The target is the CRISPR type III-B/RAMP module-associated protein Cmr5, from Thermoprotei.

Target sequence: MSEVVKYSLSCIEALINEKVDKDVLRSFRARARSIPSDMFMHGFIYTMTLLAARSSRSILEKGLKEVDCKNIVKEISSLKGVGSDERGYGLYGAMILYILKRLNALKSETFNDLIREASGNPVVEFKTRIVLEWLKRFSEAYIEE

Starting minibinder sequence: GLSEEVKEEFYEAFREYRKDFRRAEKIFERYEEAEEEGEDSDSDEDFDKEFYKAVRAMQKTKSRIKKLMKKYDVSKEEFSEIYEGYEEEEEEQ

Here is the predicted structure of the unmutated complex.
């Protein structure tokens, strides 16, 4: 089983096992269905900037720093004063970055360094597209509309 | 909305992009397998050559898709619908 499948599945299982609110799960699933077209047309940097604008850079940076997707899920899903849609965007973005870090596609630990590292890097874009495919497949299999 | 003939132009471009994407994916899988088995081969130069060839082909097709969007004045929302329609078509295979 490829490492991308392993890490993508573990993150989706964390969403289910941590009993994340259904509205947050629906937002996450919606992002998994809609963001791949943005990624296709506009690339990685645009997509990460969009996800940061709809959540925050600090939320996405949890994906760059954490080594266990369960911790990402716990920290983001429980944020106080943060709406369900914003948490859904944040979980989705942080999971992408977490998985890319596990795949050794990224070294950055801050959003600004991420943007510099990913600029003009077709390997990052290619691996991200694979991550998005598996997050979409698992989201559709495990999360109800 | 967009006519079925216009949507088919997009689908043809997406199918071409997908072929190169799957080729690149297979190249990466071979590379990862060779690394796990501890094989140290001269194929690293062939990997780089074939992978980046696939990447360049994908970028060329993406540029064609962007030209189609301009040609038919396709909105972001319309493109997202076309993209989802293509993904549904692929999932049935």
């Amino acid at each position: 089983m490829s490492e991308v499948v392993k890490y993508s599945l573990s993150c989706i299982e964390a969403l289910i096992n941590e009993k994340v609110d259904k509205d947050v799960l629906r937002s996450f699933r919606a992002r998994a269905r809609s963001i791949p077209s943005d990624m296709f047309m506009h690339g990685f940097i645009y997509t990460m900037t969009l996800l940061a604008a709809r959540s925050s850079r600090s939320i996405l940076e949890k994906g760059l720093k954490e080594v266990d997707c369960k911790n990402i899920v716990k920290e983001i899903s429980s944020l106080k004063g943060v709406g369900s849609d914003e948490r859904g965007y944040g979980l989705y973005g942080a999971m992408i970055l977490y998985i890319l870090k596990r795949l050794n596609a990224l070294k950055s630990e801050t959003f600004n360094d991420l943007i510099r590292e990913a600029s003009g890097n077709p390997v990052v874009e290619f691996k991200t597209r694979i991550v998005l495919e598996w997050l979409k497949r698992f989201s559709e299999a495990y999360i109800e509309e | 909305g967009l006519s079925e003939e216009v949507k088919e132009e997009f689908y043809e471009a997406f199918r071409e992009y997908r072929k190169d994407f799957r080729r690149a994916e297979k190249i990466f899988e071979r590379y990862e397998e060779a690394e796990e088995e501890g094989e140290d081969s001269d194929s690293d130069e062939d990997f780089d050559k074939e992978f980046y060839k696939a990447v360049r082909a994908m970028q060329k097709t993406k540029s064609r898709i962007k030209k189609l969007m301009k040609k038919y004045d396709v909105s972001k929302e319309e493109f997202s619908e076309i993209y989802e329609g293509y993904e549904e078509e692929e999932e049935e295979q």

All structures and outcomes described here came from a computational model, so they are plausible predictions that no experiment has checked.

The first step combined the binder mutations E25→M and K62→W, and the calculation strongly disfavored it. E25, on helix 1, had rested against target F126, while K62, on helix 2, had lain along target F40 and hydrogen-bonded to its backbone. The mutant could not be placed reliably on the target, so neither new side chain could be assessed, and the starting design remained the parent sequence.

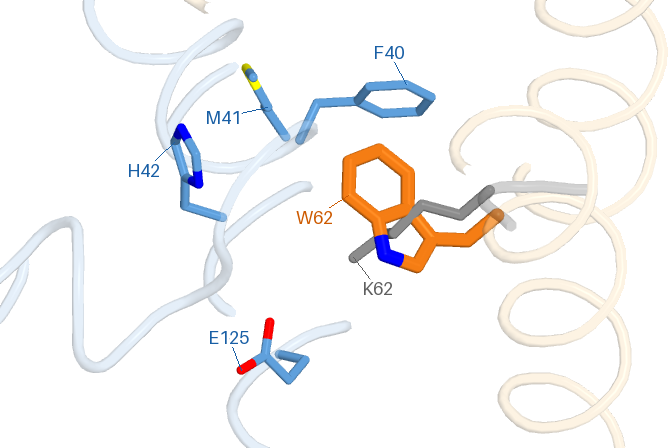
K62→W near target F40, M41, H42 and E125, with the old side chain in gray, the new one in orange and target residues in blue. Dashes in these pictures mark polar contacts in a single prediction; the discussion ignores those that don't recur across predictions.

R18→N with S80→K came next and was favored. On helix 1, R18 had no stable partner, whereas N18 hydrogen-bonded to target R129. On helix 3, K80 kept the serine's hydrogen bond to target S37 and also reached the backbone of S34 and the carboxylate of D38. Removing a positive charge near an arginine and adding one beside an aspartate both made chemical sense, though their contributions could not be separated. Both mutations entered the parent sequence.

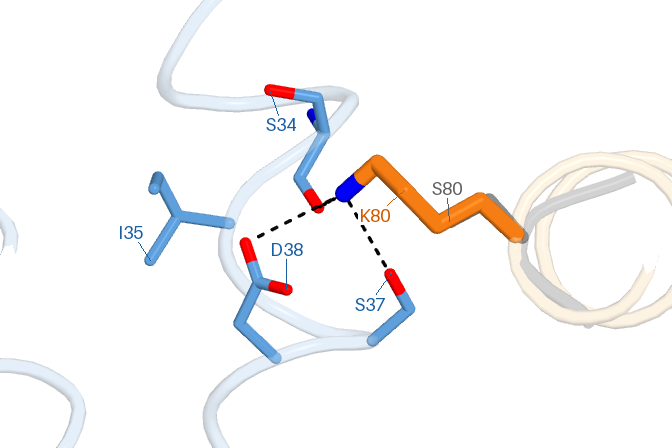
S80→K with target S34, I35, S37 and D38.

The calculation disfavored M69→Q paired with Y83→F. Q69, on helix 2, still touched target M41, and F83, on helix 3, still covered target P36, S37 and F40. These contacts did little to explain the result, although a polar amide may be a poorer neighbor for methionine, and a salt bridge from binder E88 to target R33 disappeared.

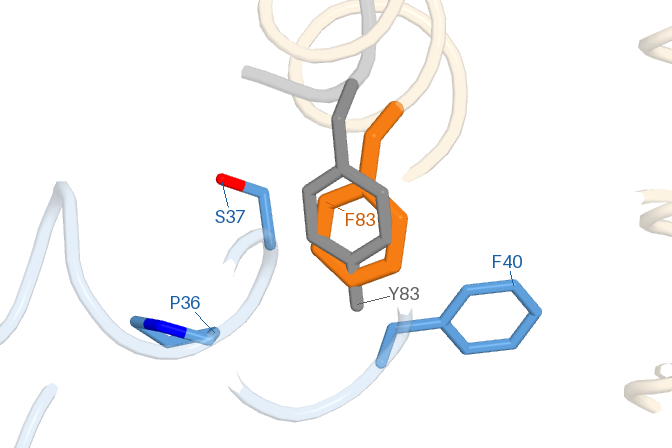
Y83→F beside target P36, S37 and F40.

F28→L and K80→M together left the calculation essentially indifferent, so the parent sequence stood. Leucine met target F126 and K127 on behalf of helix 1, just as phenylalanine had. M80 gave up the lysine's polar bonds and leaned on target R33 and S34. Meanwhile binder K76 paired with target D38, which may have compensated.

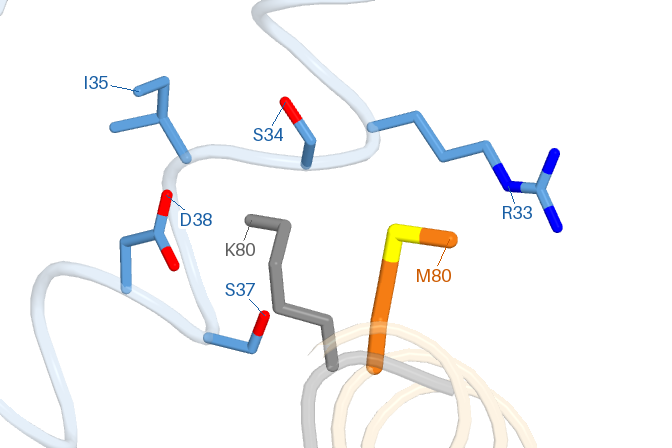
K80→M with target R33, S34, I35, S37 and D38.

Shortening two glutamates, through E25→D and E84→D, was disfavored. E25 had lain against target M1 and F126, but D25 only grazed F126 and I130. Position 84, on helix 3, was marginal in either form. Binder R22 also lost its salt bridge to target E133, suggesting that this part of helix 1 sat less snugly.

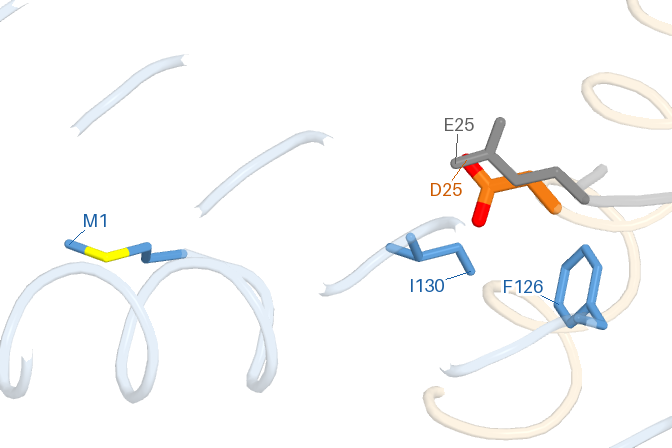
E25→D near target M1, F126 and I130.

The step carrying E25→N and K80→R was heavily disfavored. N25 made only glancing contact with the target, and the bridge from binder R22 to target E133 vanished again. R80 still paired with target D38 but lacked the lysine's hydrogen bonds to S34 and S37. Keeping the charge at position 80 was thus not enough to sustain this pair.

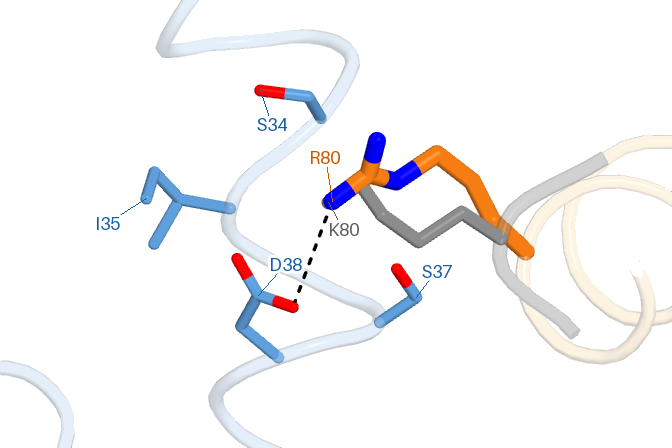
K80→R with target S34, I35, S37 and D38.

E29→D with F79→Y was also strongly disfavored by the calculation. The shorter D29, on helix 1, no longer reached target M1. On helix 3, F79 had nestled against target F40 and M41, whereas Y79 touched S37 and M41 and left F40. The added hydroxyl may have fitted poorly in this nonpolar patch.

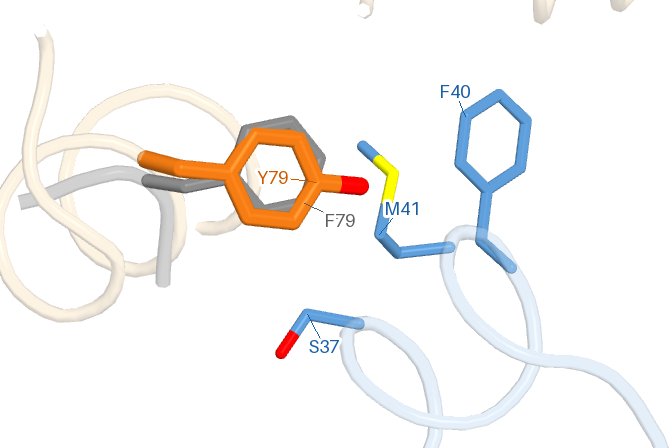
F79→Y beside target S37, F40 and M41.

When E29→L was combined with K62→M, the result was disfavored. L29 lost target M1 and merely brushed S2. M62 preserved the contact with target F40 but, lacking an amino group, could not hydrogen-bond to its backbone. The lysine apparently did two jobs, and methionine could take over only the nonpolar one.

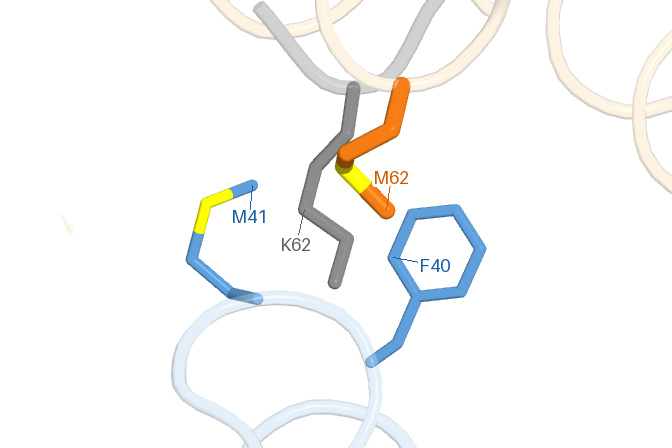
K62→M next to target F40 and M41.

The following step, F21→M with K62→R, was disfavored too. M21 occupied the same place on helix 1 against target F126, R129 and I130, but without a broad aromatic face. R62 retained both kinds of contact with target F40, yet brought its charge close to target R129, and binder N18 lost its hydrogen bond to that arginine. Poorer packing, repulsion or both could have been responsible.

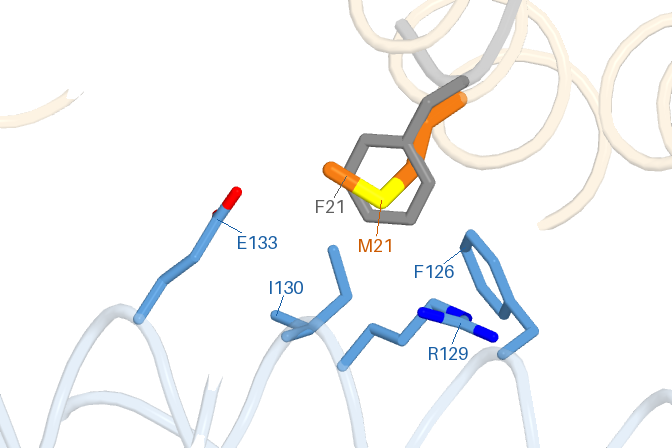
F21→M among target F126, R129, I130 and E133.

F51→W and K80→E were, as a pair, neither favored nor disfavored, and the parent sequence was kept. The larger ring on helix 2 spread from target F126 onto P122 and V123. E80 forfeited the lysine's bonds and put a negative charge near target D38, but binder K76 again bridged to that aspartate. The extra packing may have offset a cost, or K80 may have mattered less than its contacts implied.

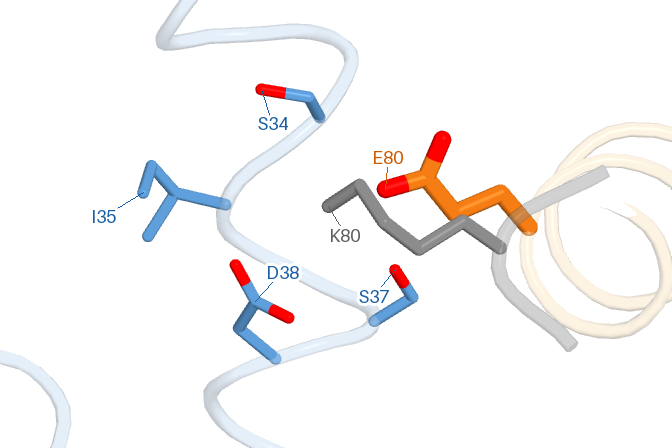
K80→E with target S34, I35, S37 and D38.

The calculation disfavored E25→R together with E84→D. R25 only skimmed target F126 and E133, and D84 scarcely reached target K136. As with aspartate and asparagine at position 25, binder R22 parted from target E133. Since the replacements differed in both length and charge, glutamate seemed to offer a particular fit, perhaps by also holding R22 in position.

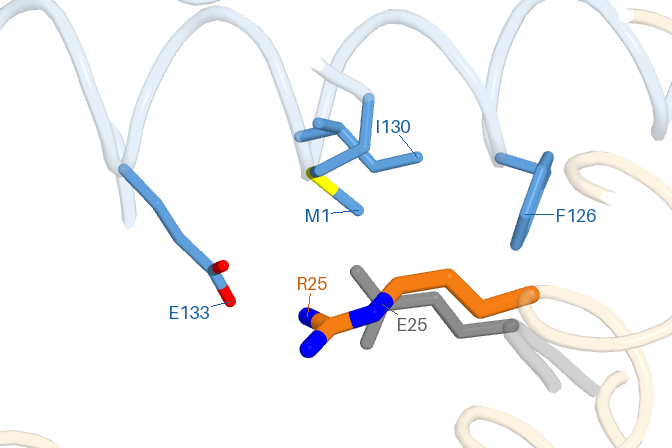
E25→R near target M1, F126, I130 and E133.

N18→P with K80→Y was disfavored by a wide margin. Both original residues had hydrogen-bonded to the target, N18 to R129 and K80 to S34 and S37, and without them no trustworthy binding mode emerged. Proline lacks a backbone NH and could have disrupted helix 1, though its effect was not isolated.

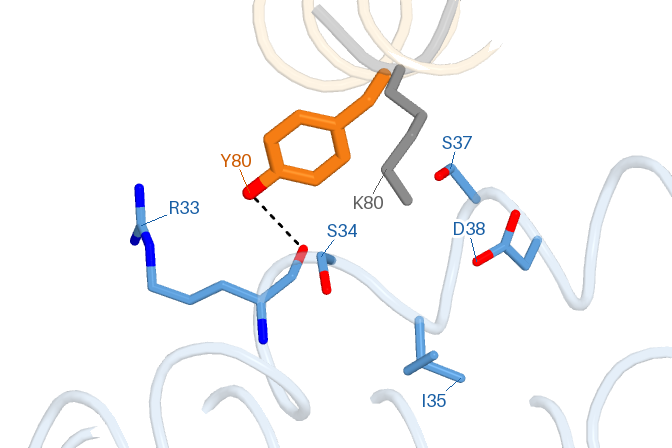
K80→Y with target R33, S34, I35, S37 and D38.

Changing both N18→R and R22→Y was sharply disfavored. R18 gave up the hydrogen bond to target R129 and took over the salt bridge to E133, along with an unwelcome proximity to R137. Y22 hardly met the target, and binder E25 came away from target F126. Supplying the bridge from one helical turn earlier evidently did not make up for these losses.

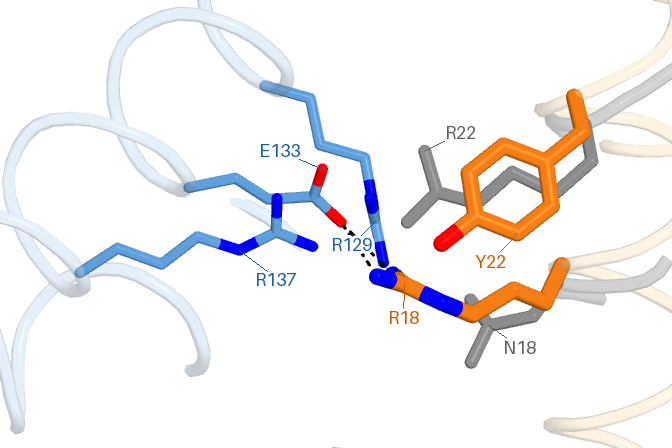
R22→Y and N18→R facing target R129, E133 and R137.

A pair of tyrosines, E29→Y and K80→Y, was disfavored by the calculation. Y29 exchanged target M1 for S2 and V4 and hydrogen-bonded to W134. Y80 lay against target S37 and hydrogen-bonded to D38 in place of the salt bridge. Helix 2, however, lost contact with target P122 through Y52 and with M41 through K66, so the rings may have made their new contacts at the expense of the overall fit.

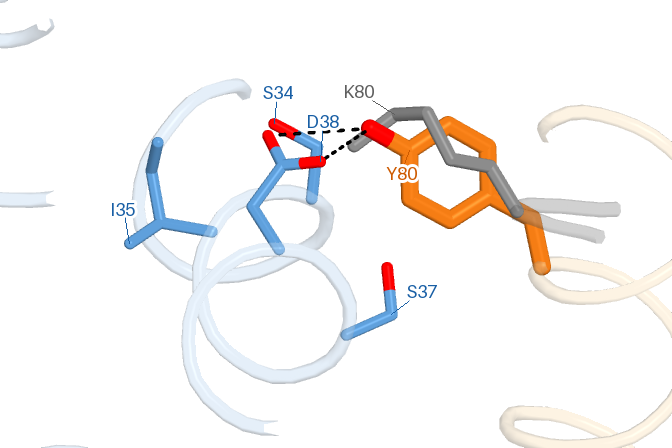
K80→Y alongside target S34, I35, S37 and D38.

The calculation strongly disfavored R22→F with F79→W. F22 found no lasting partner and could not replace the salt bridge to target E133. W79 kept target F40 and M41 and added a hydrogen bond to the backbone of S37, but neighboring binder K80 lost its bond to target S34. The lost charge pair and crowding by the indole were both possible causes.

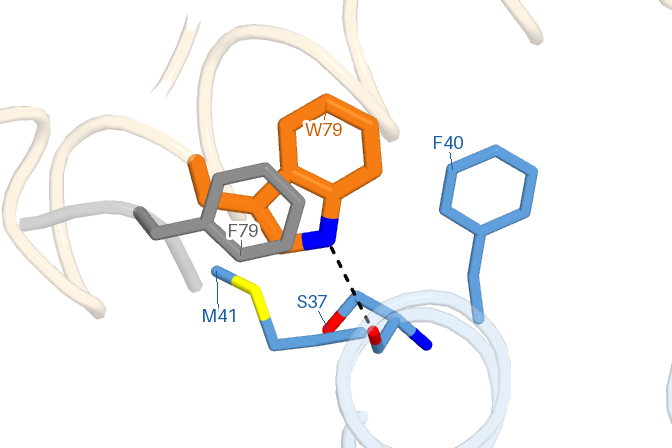
F79→W beside target S37, F40 and M41.

K76→L and Y83→M, both on helix 3, were likewise heavily disfavored. Position 76 touched the target only lightly before and after. Y83, by contrast, had spanned target P36, S37 and F40, while M83 just brushed S37, and binder F14 also slipped off target F40. Loss of the ring seemed the likelier cause, as it stripped packing from that patch.

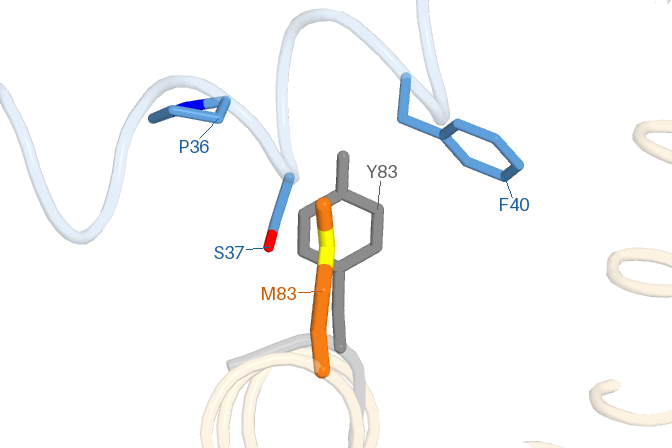
Y83→M near target P36, S37 and F40.

K67→R with E88→D was favored by the calculation, and both mutations joined the parent sequence. Position 67, on helix 2, made no persistent target contact either way. On helix 3, D88 kept the salt bridge to target R33 and added one to K136, despite lying near E140, while binder E84 settled against R33. The contacts pointed to the aspartate as the source of the gain, but an indirect effect of R67 could not be excluded.

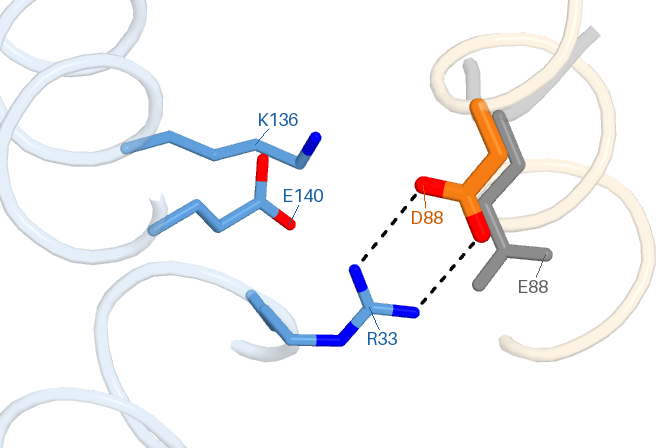
E88→D with target R33, K136 and E140.

This was the best design of the run. It carried R18→N, K67→R, S80→K and E88→D, had a confidently modelled interface, and was strongly favored over the starting design.

Final sequence: GLSEEVKEEFYEAFREYNKDFRRAEKIFERYEEAEEEGEDSDSDEDFDKEFYKAVRAMQKTKSRIKRLMKKYDVSKEEFKEIYEGYEDEEEEQ

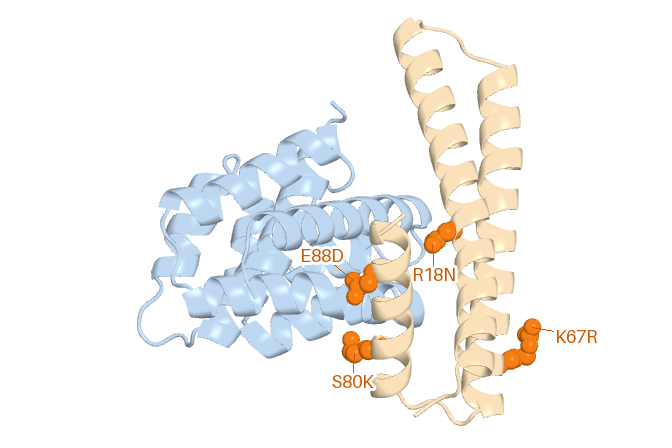
The final complex, with the target in pale blue, the binder in pale orange and the side chains that differ from the start as orange spheres.

Taken together, the predictions favored a binder that covered two nonpolar patches, although paired mutations left each position's role an inference. Target F40 and M41 were enclosed by binder F14, Y17, I65, M69, F79 and Y83, with K62 supplying both packing and a backbone hydrogen bond. Target F126 was surrounded by binder F21, A24, E25, F28 and F51. Keeping the original rings at 21, 79 and 83 was preferred, while leucine at 28 and tryptophan at 51 appeared tolerable.

Around these patches, the predictions favored matched polar partners: binder N18 for target R129, R22 for target E133, and acidic residues at 84, 88 and 91 for target R33 and K136, with aspartate at 88. Lysine at 80 suited target S34, S37 and D38, though methionine and glutamate were tolerated in designs where binder K76 paired with D38. The changes to avoid, on this modelled evidence, were replacing E25 or K62, putting an aromatic residue at 22 or proline at 18, enlarging F79, and bringing more positive charge toward target R129 and R137.